Designing a minibinder against SsrA-binding protein

Target, bacterial SsrA-binding protein: MPNEFTAVTKNKKAFHNYEILEKFEAGMELVGSEVKSLREGKGNLRDSYALIRGSEVYLVGMHIGPYSHTGYLGHEPYRDRRLLLHKQEIRKLARQVNVKGMTIVPLRIYFKNGWAKTEIGLAKSKKTYQKKRAIAERDHARDLDRELKERKRS

Starting binder: EDLYISIPDPNDDDGNKRHNAVVKRDDDGRYVELIIIKDGKRRTVRIDIGDEDPIPAIRAAIAAQ

Predicted complex (target, then binder):
């Protein structure tokens, strides 16, 4: 069985805004048009997050654009999508998400052996990003400014 | 209308076992085709779910292995 891997998108802003404490690979529950759109690279994780609803994890705010090769109505681009993890992982996330300053953020989407996956992170907000740049943050801001012309939304 | 689901195996310590499923509909309602790959052997389990949430049914079927 080959280990095929195809990157779709990465949530670059999450790595700047959060300290990522632990990462989890999740499966996804998707309609067919969403799978096809993701293969076209039409996923966007900016400003999305994961939350626990009942006993399941949902990815909120992710955009999956419409599939370009169909005349049928596809999917709601921003619908909530269930993420699929081990039950013990869900319980761990449920305990941690209610801690002040903690959130669950999606980090990237990829295909692994033909099936869509989302890597999510248990994350702590960086207080310094909210108000003012920390001393080390000045170097990152300078690097971001320098790379503005080279940056791709991907 | 088909749902494509990848769900982890709760008994898979190495992360090498995966359960993939497609939720489909026929004249009798919705059903799951659950694909289990274990030791290179592929098995397909059919689960009739009607209007119910497929995920609890899929998890129960995996646990019954």
């Amino acid at each position: 069985m080959p280990n095929e891997f195809t990157a779709v998108t990465k949530n670059k802003k999450a790595f700047h805004n959060y300290e990522i404490l632990e990462k989890f690979e999740a499966g996804m529950e998707l309609v067919g048009s969403e799978v096809k759109s993701l293969r076209e690279g039409k996923g966007n994780l900016r400003d999305s997050y994961a939350l626990i609803r009942g006993s399941e994890v949902y990815l909120v705010g992710m955009h999956i654009g419409p599939y370009s090769h169909t005349g049928y109505l596809g999917h709601e681009p921003y619908r909530d999508r269930r993420l699929l993890l081990h039950k013990q992982e869900i319980r761990k996330l449920a305990r941690q998400v209610n801690v002040k300053g903690m959130t669950i953020v999606p980090l990237r989407i990829y295909f692994k052996n033909g099936w869509a996956k989302t890597e999510i992170g248990l994350a702590k907000s960086k207080k310094t990003y909210q108000k003012k740049r920390a001393i080390a943050e000045r170097d990152h801001a300078r690097d971001l400014d320098r790379e503005l012309k080279e940056r791709k939304r991907s | 209308e088909d749902l494509y689901i990848s769900i982890p195996d709760p008994n898979d310590d190495d992360g090498n076992k995966r359960h993939n499923a497609v939720v489909k509909r026929d004249d009798d309602g919705r059903y799951v085709e659950l694909i289990i790959i274990k030791d290179g052997k592929r098995r397909t389990v059919r689960i009739d779910i009607g209007d119910e949430d497929p995920i609890p049914a899929i998890r129960a079927a995996i646990a019954a292995q």

All structures and effects on binding described here were computed, not measured.

1. The first step changed binder Asn20 to Val and Ile55 to Thr, and predicted affinity fell far below that of the starting binder, which remained the working design. Asn20, in the second strand, had rested against target Trp115, and Ile55, in the helix, against target Arg82 and Leu84. The variant could not be placed reliably, so neither change could be singled out.

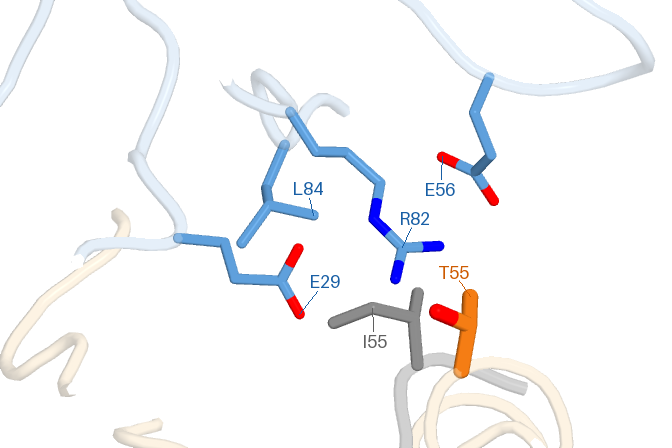
Ile55 to Thr, overlaid on the earlier pose near target Glu29, Arg82 and Leu84, with the old side chain gray, the new one orange and target residues blue. Only one of the repeated predictions is pictured each time, with dashes for its possible hydrogen bonds; a bond that most other predictions lack is treated as absent in the text.

2. The variant with Leu3 to Arg and Arg59 to Leu was predicted to bind far less tightly than the working design. Leu3, in the first strand, had touched target Glu29 and Val31, while Arg59, in the helix, had formed a salt bridge with target Glu56. No dependable complex emerged; adding a charge at a packing site or removing a paired one could each have been responsible.

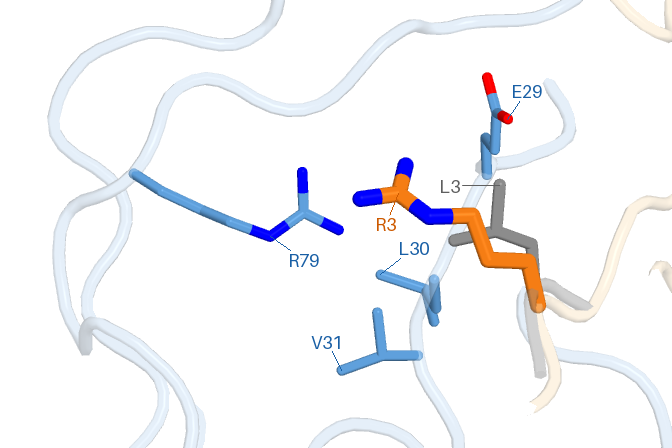
Leu3 to Arg, near target Glu29, Leu30 and Val31.

3. Following Tyr4 to Thr and Pro8 to Tyr, modelled binding was much weaker. Tyr4 had lain against target Gly32, Val35 and Trp115, and the loop residue Pro8 against target Leu84, Leu85 and His86. Threonine may have been too small for one site or tyrosine too large for the other, but the new pose was too uncertain to tell.

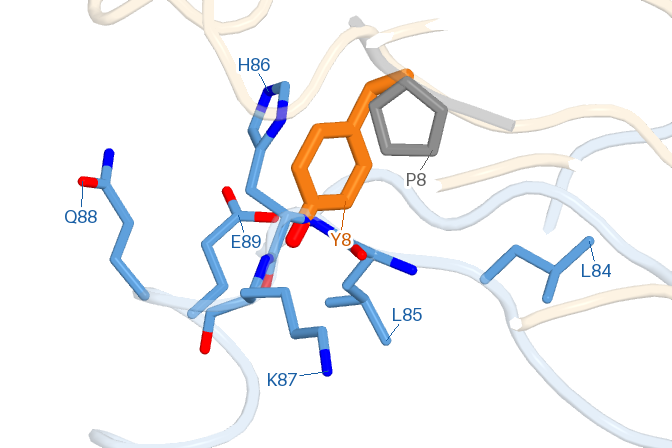
Pro8 to Tyr, overlaid on the earlier pose near target Leu84, Leu85 and His86.

4. With Ile55 to Thr alone, the predicted interface was worse than that of the working design. Threonine kept contact with target Arg82 and hydrogen-bonded to target Glu29, but no longer reached target Leu84. Losses elsewhere included the backbone hydrogen bond between binder Ser6 and target Met28. A polar contact apparently could not replace hydrophobic packing here.

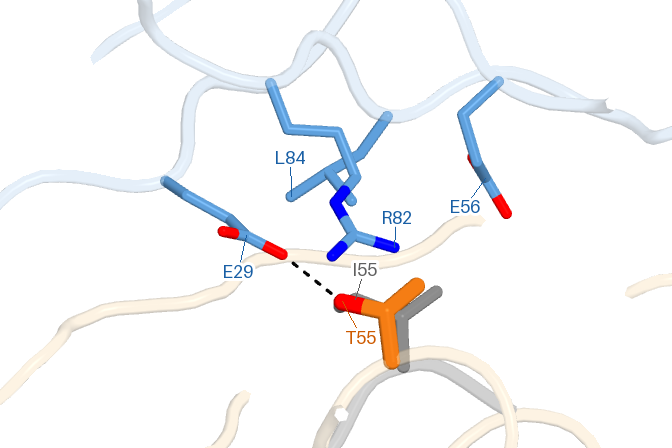
Ile55 to Thr, near target Glu29, Arg82 and Leu84.

5. After Asn20 to Ile, the binder showed a large loss in predicted affinity and had no reliable placement. A hydrophobic residue might seem a natural partner for target Trp115, but the result suggested that this position needed the polarity or shape of asparagine.

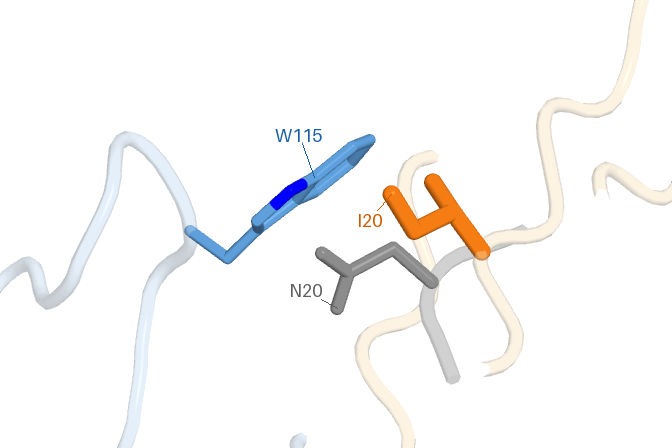
Asn20 to Ile, beside target Trp115.

6. The next step combined Asn20 to Asp with Arg59 to Gln, and computed affinity was greatly lowered. Asp20 stayed against target Trp115 and added a hydrogen bond to it. Gln59, shorter and uncharged, kept none of arginine's contacts with target Glu56, Leu85 and Lys87, and binder Ser6 lost its backbone bond to target Met28. This step alone could not apportion the loss.

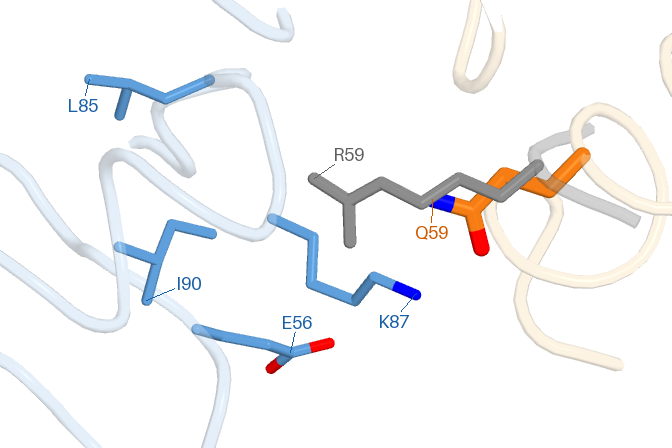
Arg59 to Gln, near target Glu56, Leu85 and Lys87.

7. The Ile55 to Lys variant was predicted to bind far less tightly than the working design. No trustworthy pose was found, but a positive charge would plausibly suit neither of isoleucine's partners, the positive Arg82 and nonpolar Leu84 of the target. Like threonine, lysine pointed to a need for a hydrophobic side chain.

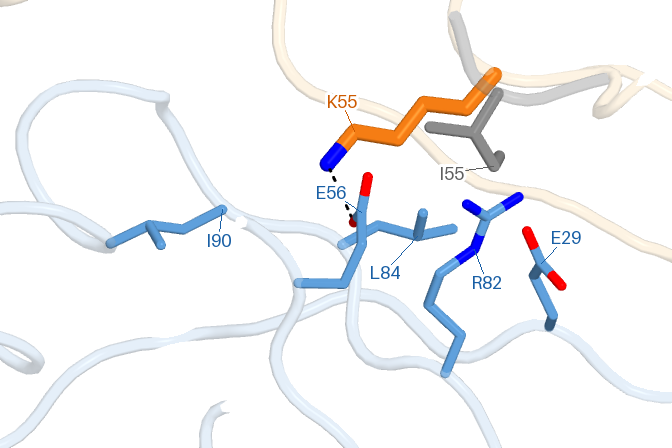
Ile55 to Lys, near target Glu56, Arg82 and Leu84.

8. Following Ser6 to Ile and Asn20 to Val, modelled binding was much weaker, and the binder's position was unresolved. Both original residues had touched target Trp115, and Ser6 had also hydrogen-bonded to target Lys117. Branched, nonpolar replacements may have fitted this patch poorly, although their effects were not separated.

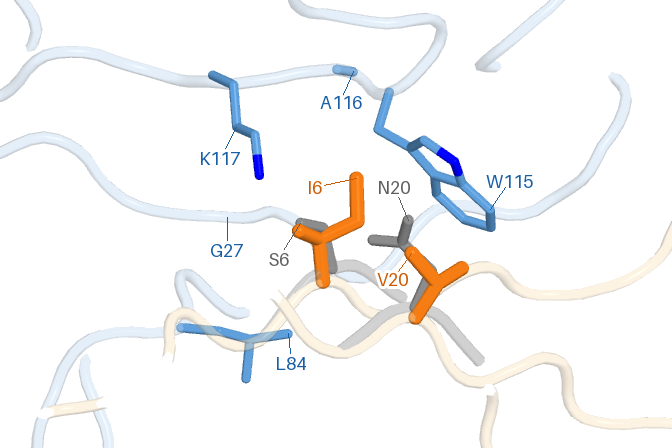
Ser6 to Ile and Asn20 to Val, overlaid on the earlier pose near target Trp115, Ala116 and Lys117.

9. For Arg59 to Ala, the computed interface was worse than that of the working design. Alanine gave up the salt bridge to target Glu56, the hydrogen bond to the backbone of target Leu85 and the packing against target Lys87. The bond from binder Ser6 to target Met28 also went, and new contacts from binder Glu1 and Gly15 evidently did not compensate.

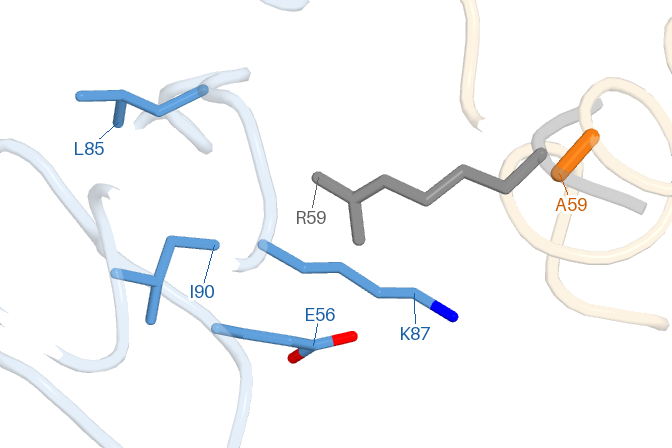
Arg59 to Ala, near target Glu56, Leu85 and Lys87.

10. After Pro8 to Gln, predicted affinity dropped sharply, and no well-defined complex remained. Proline's ring both restricts the backbone and offers a compact nonpolar surface. A flexible, polar glutamine probably fitted less well against target Leu84, Leu85 and His86.

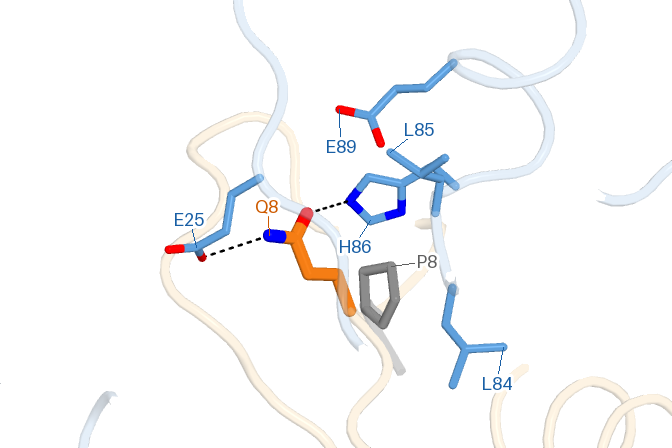
Pro8 to Gln, near target Leu84, Leu85 and His86.

11. Asn20 to Asp was then tried alone, and it greatly lowered predicted affinity. Aspartate again added a hydrogen bond to target Trp115, but binder Ser6 lost its backbone bond to target Met28, and binder Arg18 its salt bridge to target Glu25. The local gain seemed to come at the expense of the surrounding fit.

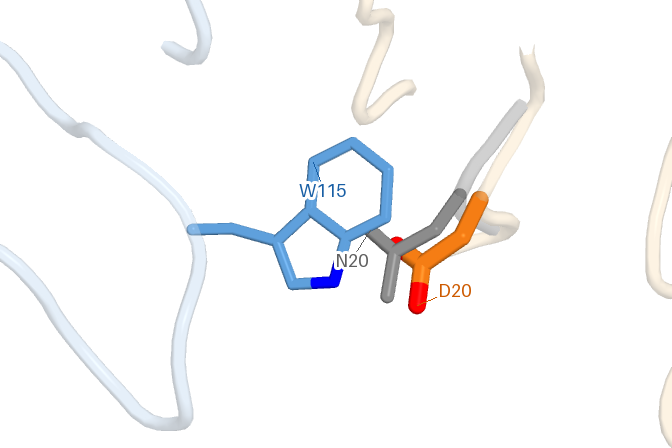
Asn20 to Asp, beside target Trp115.

12. The Asn16 to Asp variant was predicted to bind more tightly, and it became the working design. Neither residue at this loop position held a steady contact with the target. Binder Gly15 gained a hydrogen bond from its backbone to target His86, while binder Arg59 lost its bond to target Leu85. This exchange did not clearly explain the improvement.

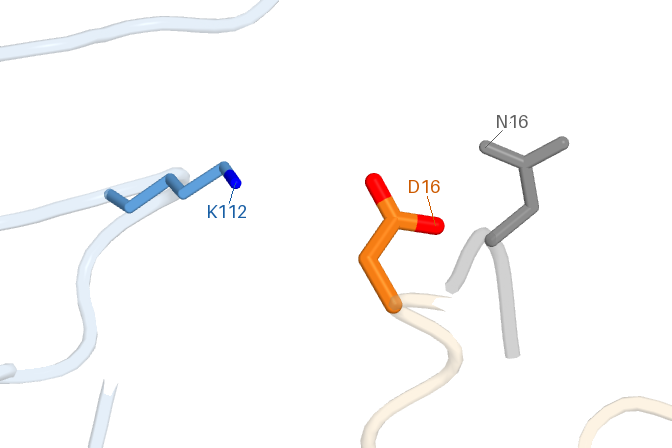
Asn16 to Asp, near target Lys112, with the old binder overlaid on the new pose.

13. Following Leu3 to Ile and His19 to Tyr, modelled binding was stronger, and both changes were carried forward. Ile3 still touched target Glu29 but left target Val31, which binder Glu1 now met. Position 19, in the second strand, made no lasting target contact before or after. Binder Asp13 gained a hydrogen bond to target Gln88, and binder Ile35 met target Trp115 as binder Ser6 left it. The benefit may have been indirect and could not be assigned to either change.

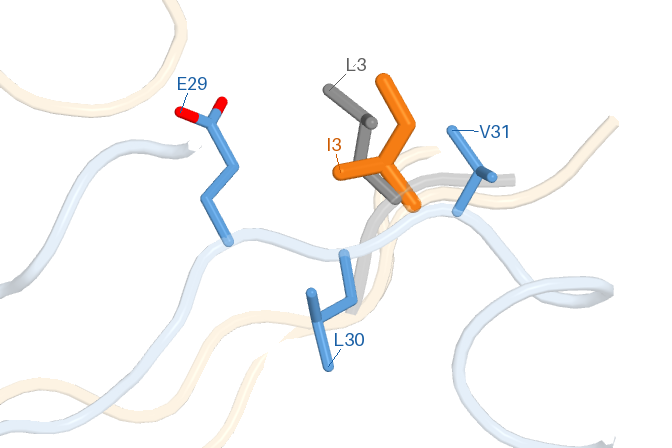
Leu3 to Ile, near target Glu29, Leu30 and Val31.

14. With Glu1 to Val, the predicted interface was worse than that of the new working design. The terminal glutamate had rested on target Val31 and hydrogen-bonded to target Ser33. Valine, whose side chain cannot form such bonds, only grazed target Val31 and Gly32, a likely reason for the decline. Binder Ser6 also lost its backbone bond to target Met28.

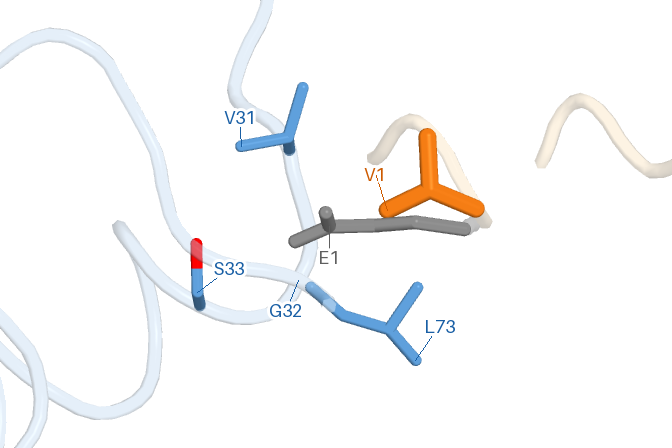
Glu1 to Val, near target Val31, Gly32 and Ser33.

15. After Asp13 to His, the binder showed a loss in computed affinity. The loop aspartate had touched and hydrogen-bonded to target Gln88, whereas histidine found no stable partner. Contacts from binder Glu1 to target Val31 and binder Ser6 to target Met28 also disappeared, suggesting a disturbance beyond the loop.

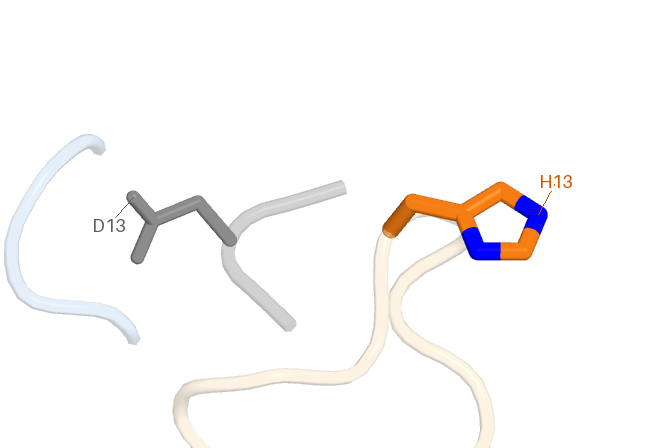
Asp13 to His, with the old binder overlaid on the new pose and no target residue close enough to draw.

16. Asn20 to Asp was tried in the updated working design, and predicted affinity was lowered, though less severely than in step 11. The hydrogen bond to target Trp115 reappeared, but binder Ile35 left that ring, and the backbone bond from binder Ser6 to target Met28 broke again.

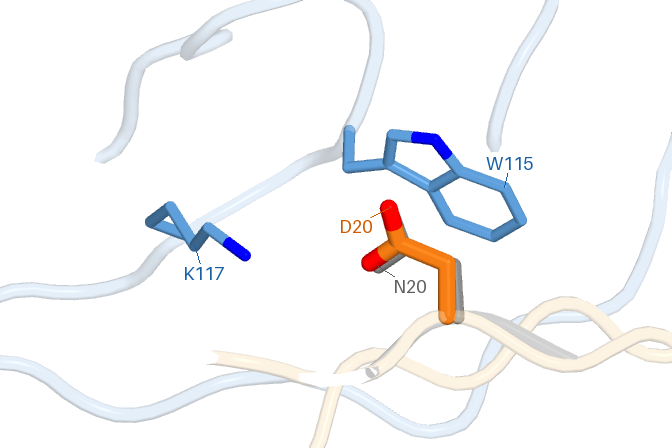
Asn20 to Asp, near target Trp115 and Lys117.

17. The Arg18 to Lys variant was predicted to bind more tightly and became the working design. Arginine, in the second strand, had paired with target Glu25 but sat near the like charge of target Lys117. Lysine instead hydrogen-bonded to target Asn3. Binder Ser6 exchanged its hydrogen bond to target Lys117 for bonds to the backbone of target Met28 and Ala116, and regained target Trp115. Less repulsion and a better-anchored first strand may have outweighed the losses, which included the bond from binder Asp13 to target Gln88.

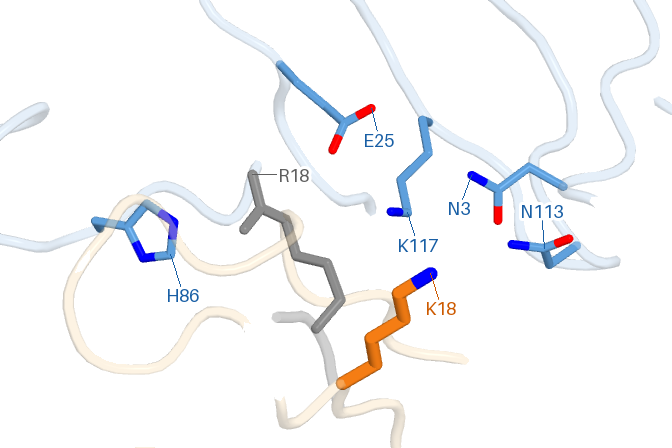
Arg18 to Lys, near target Asn3, Glu25 and Lys117.

18. Following Asn20 to Asp in this background, modelled binding was about as strong as before, and the change was not kept. Aspartate hydrogen-bonded to target Trp115, this time with no losses elsewhere. The extra anchoring of binder Ser6 may have let the interface tolerate a previously harmful change.

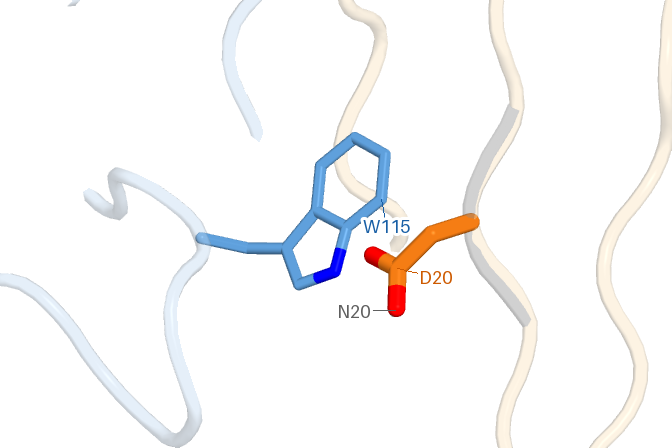
Asn20 to Asp, beside target Trp115.

19. For Asp53 to Pro, the predicted interface was worse than that of the working design. The aspartate, in the loop before the helix, had formed a salt bridge with target Arg82, and proline made no persistent contact. Binder Lys18 also lost its bond to target Asn3, and binder Arg59 its salt bridge to target Glu56. Both the missing charge and a stiffer loop could have contributed.

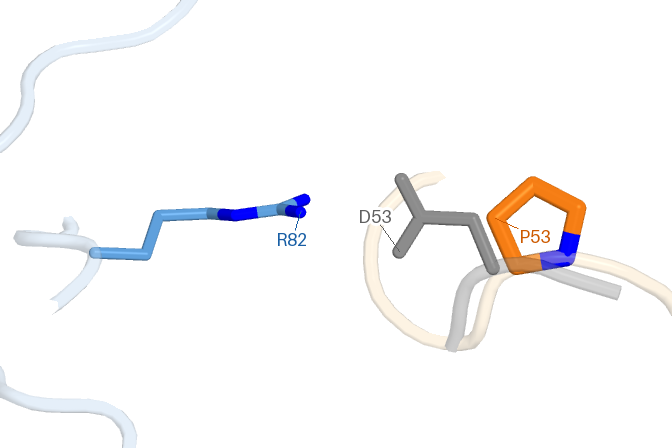
Asp53 to Pro, near target Arg82.

The best design was that of step 17, carrying Leu3 to Ile, Asn16 to Asp, Arg18 to Lys and His19 to Tyr. Its interface was modelled with confidence, and its predicted binding was far better than that of the starting binder.

Final binder: EDIYISIPDPNDDDGDKKYNAVVKRDDDGRYVELIIIKDGKRRTVRIDIGDEDPIPAIRAAIAAQ

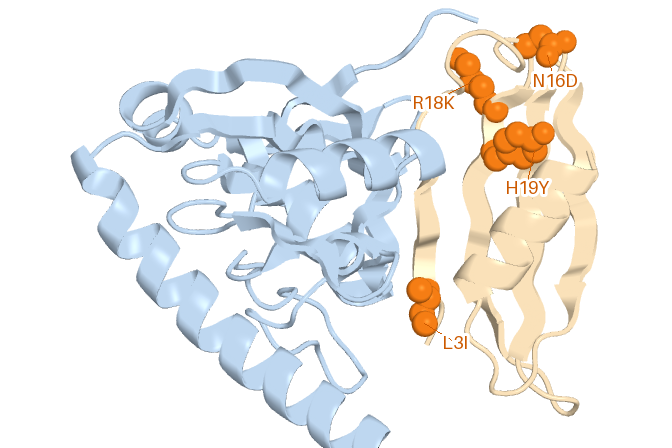
The final complex, with the target pale blue, the binder pale orange and the side chains that differ from the start as orange spheres.

For this target, the predictions favored a binder whose residues 2, 4 and 6 paired backbone to backbone with target Gly32, Leu30 and Met28; loss of the Met28 bond repeatedly accompanied poorer results. Along that segment, the best design placed isoleucines 3 and 5 against target Glu29, aromatic Tyr4 and small, polar Ser6 against target Trp115, and compact Pro8 against target Leu84 to His86. Binder Asp9 paired with target Lys112 and Lys117, though it was never varied.

Elsewhere, the predictions favored hydrophobic Ile55 on target Leu84, flanked by acidic Asp53 for target Arg82 and basic Arg59 for target Glu56. They also preferred aspartate at binder position 16, lysine at 18 and asparagine at 20, where aspartate was at best neutral. They disfavored branched nonpolar residues at 20, polar or charged residues at 55, replacement of Pro8, and new hydrogen bonds gained at the cost of the backbone pairing.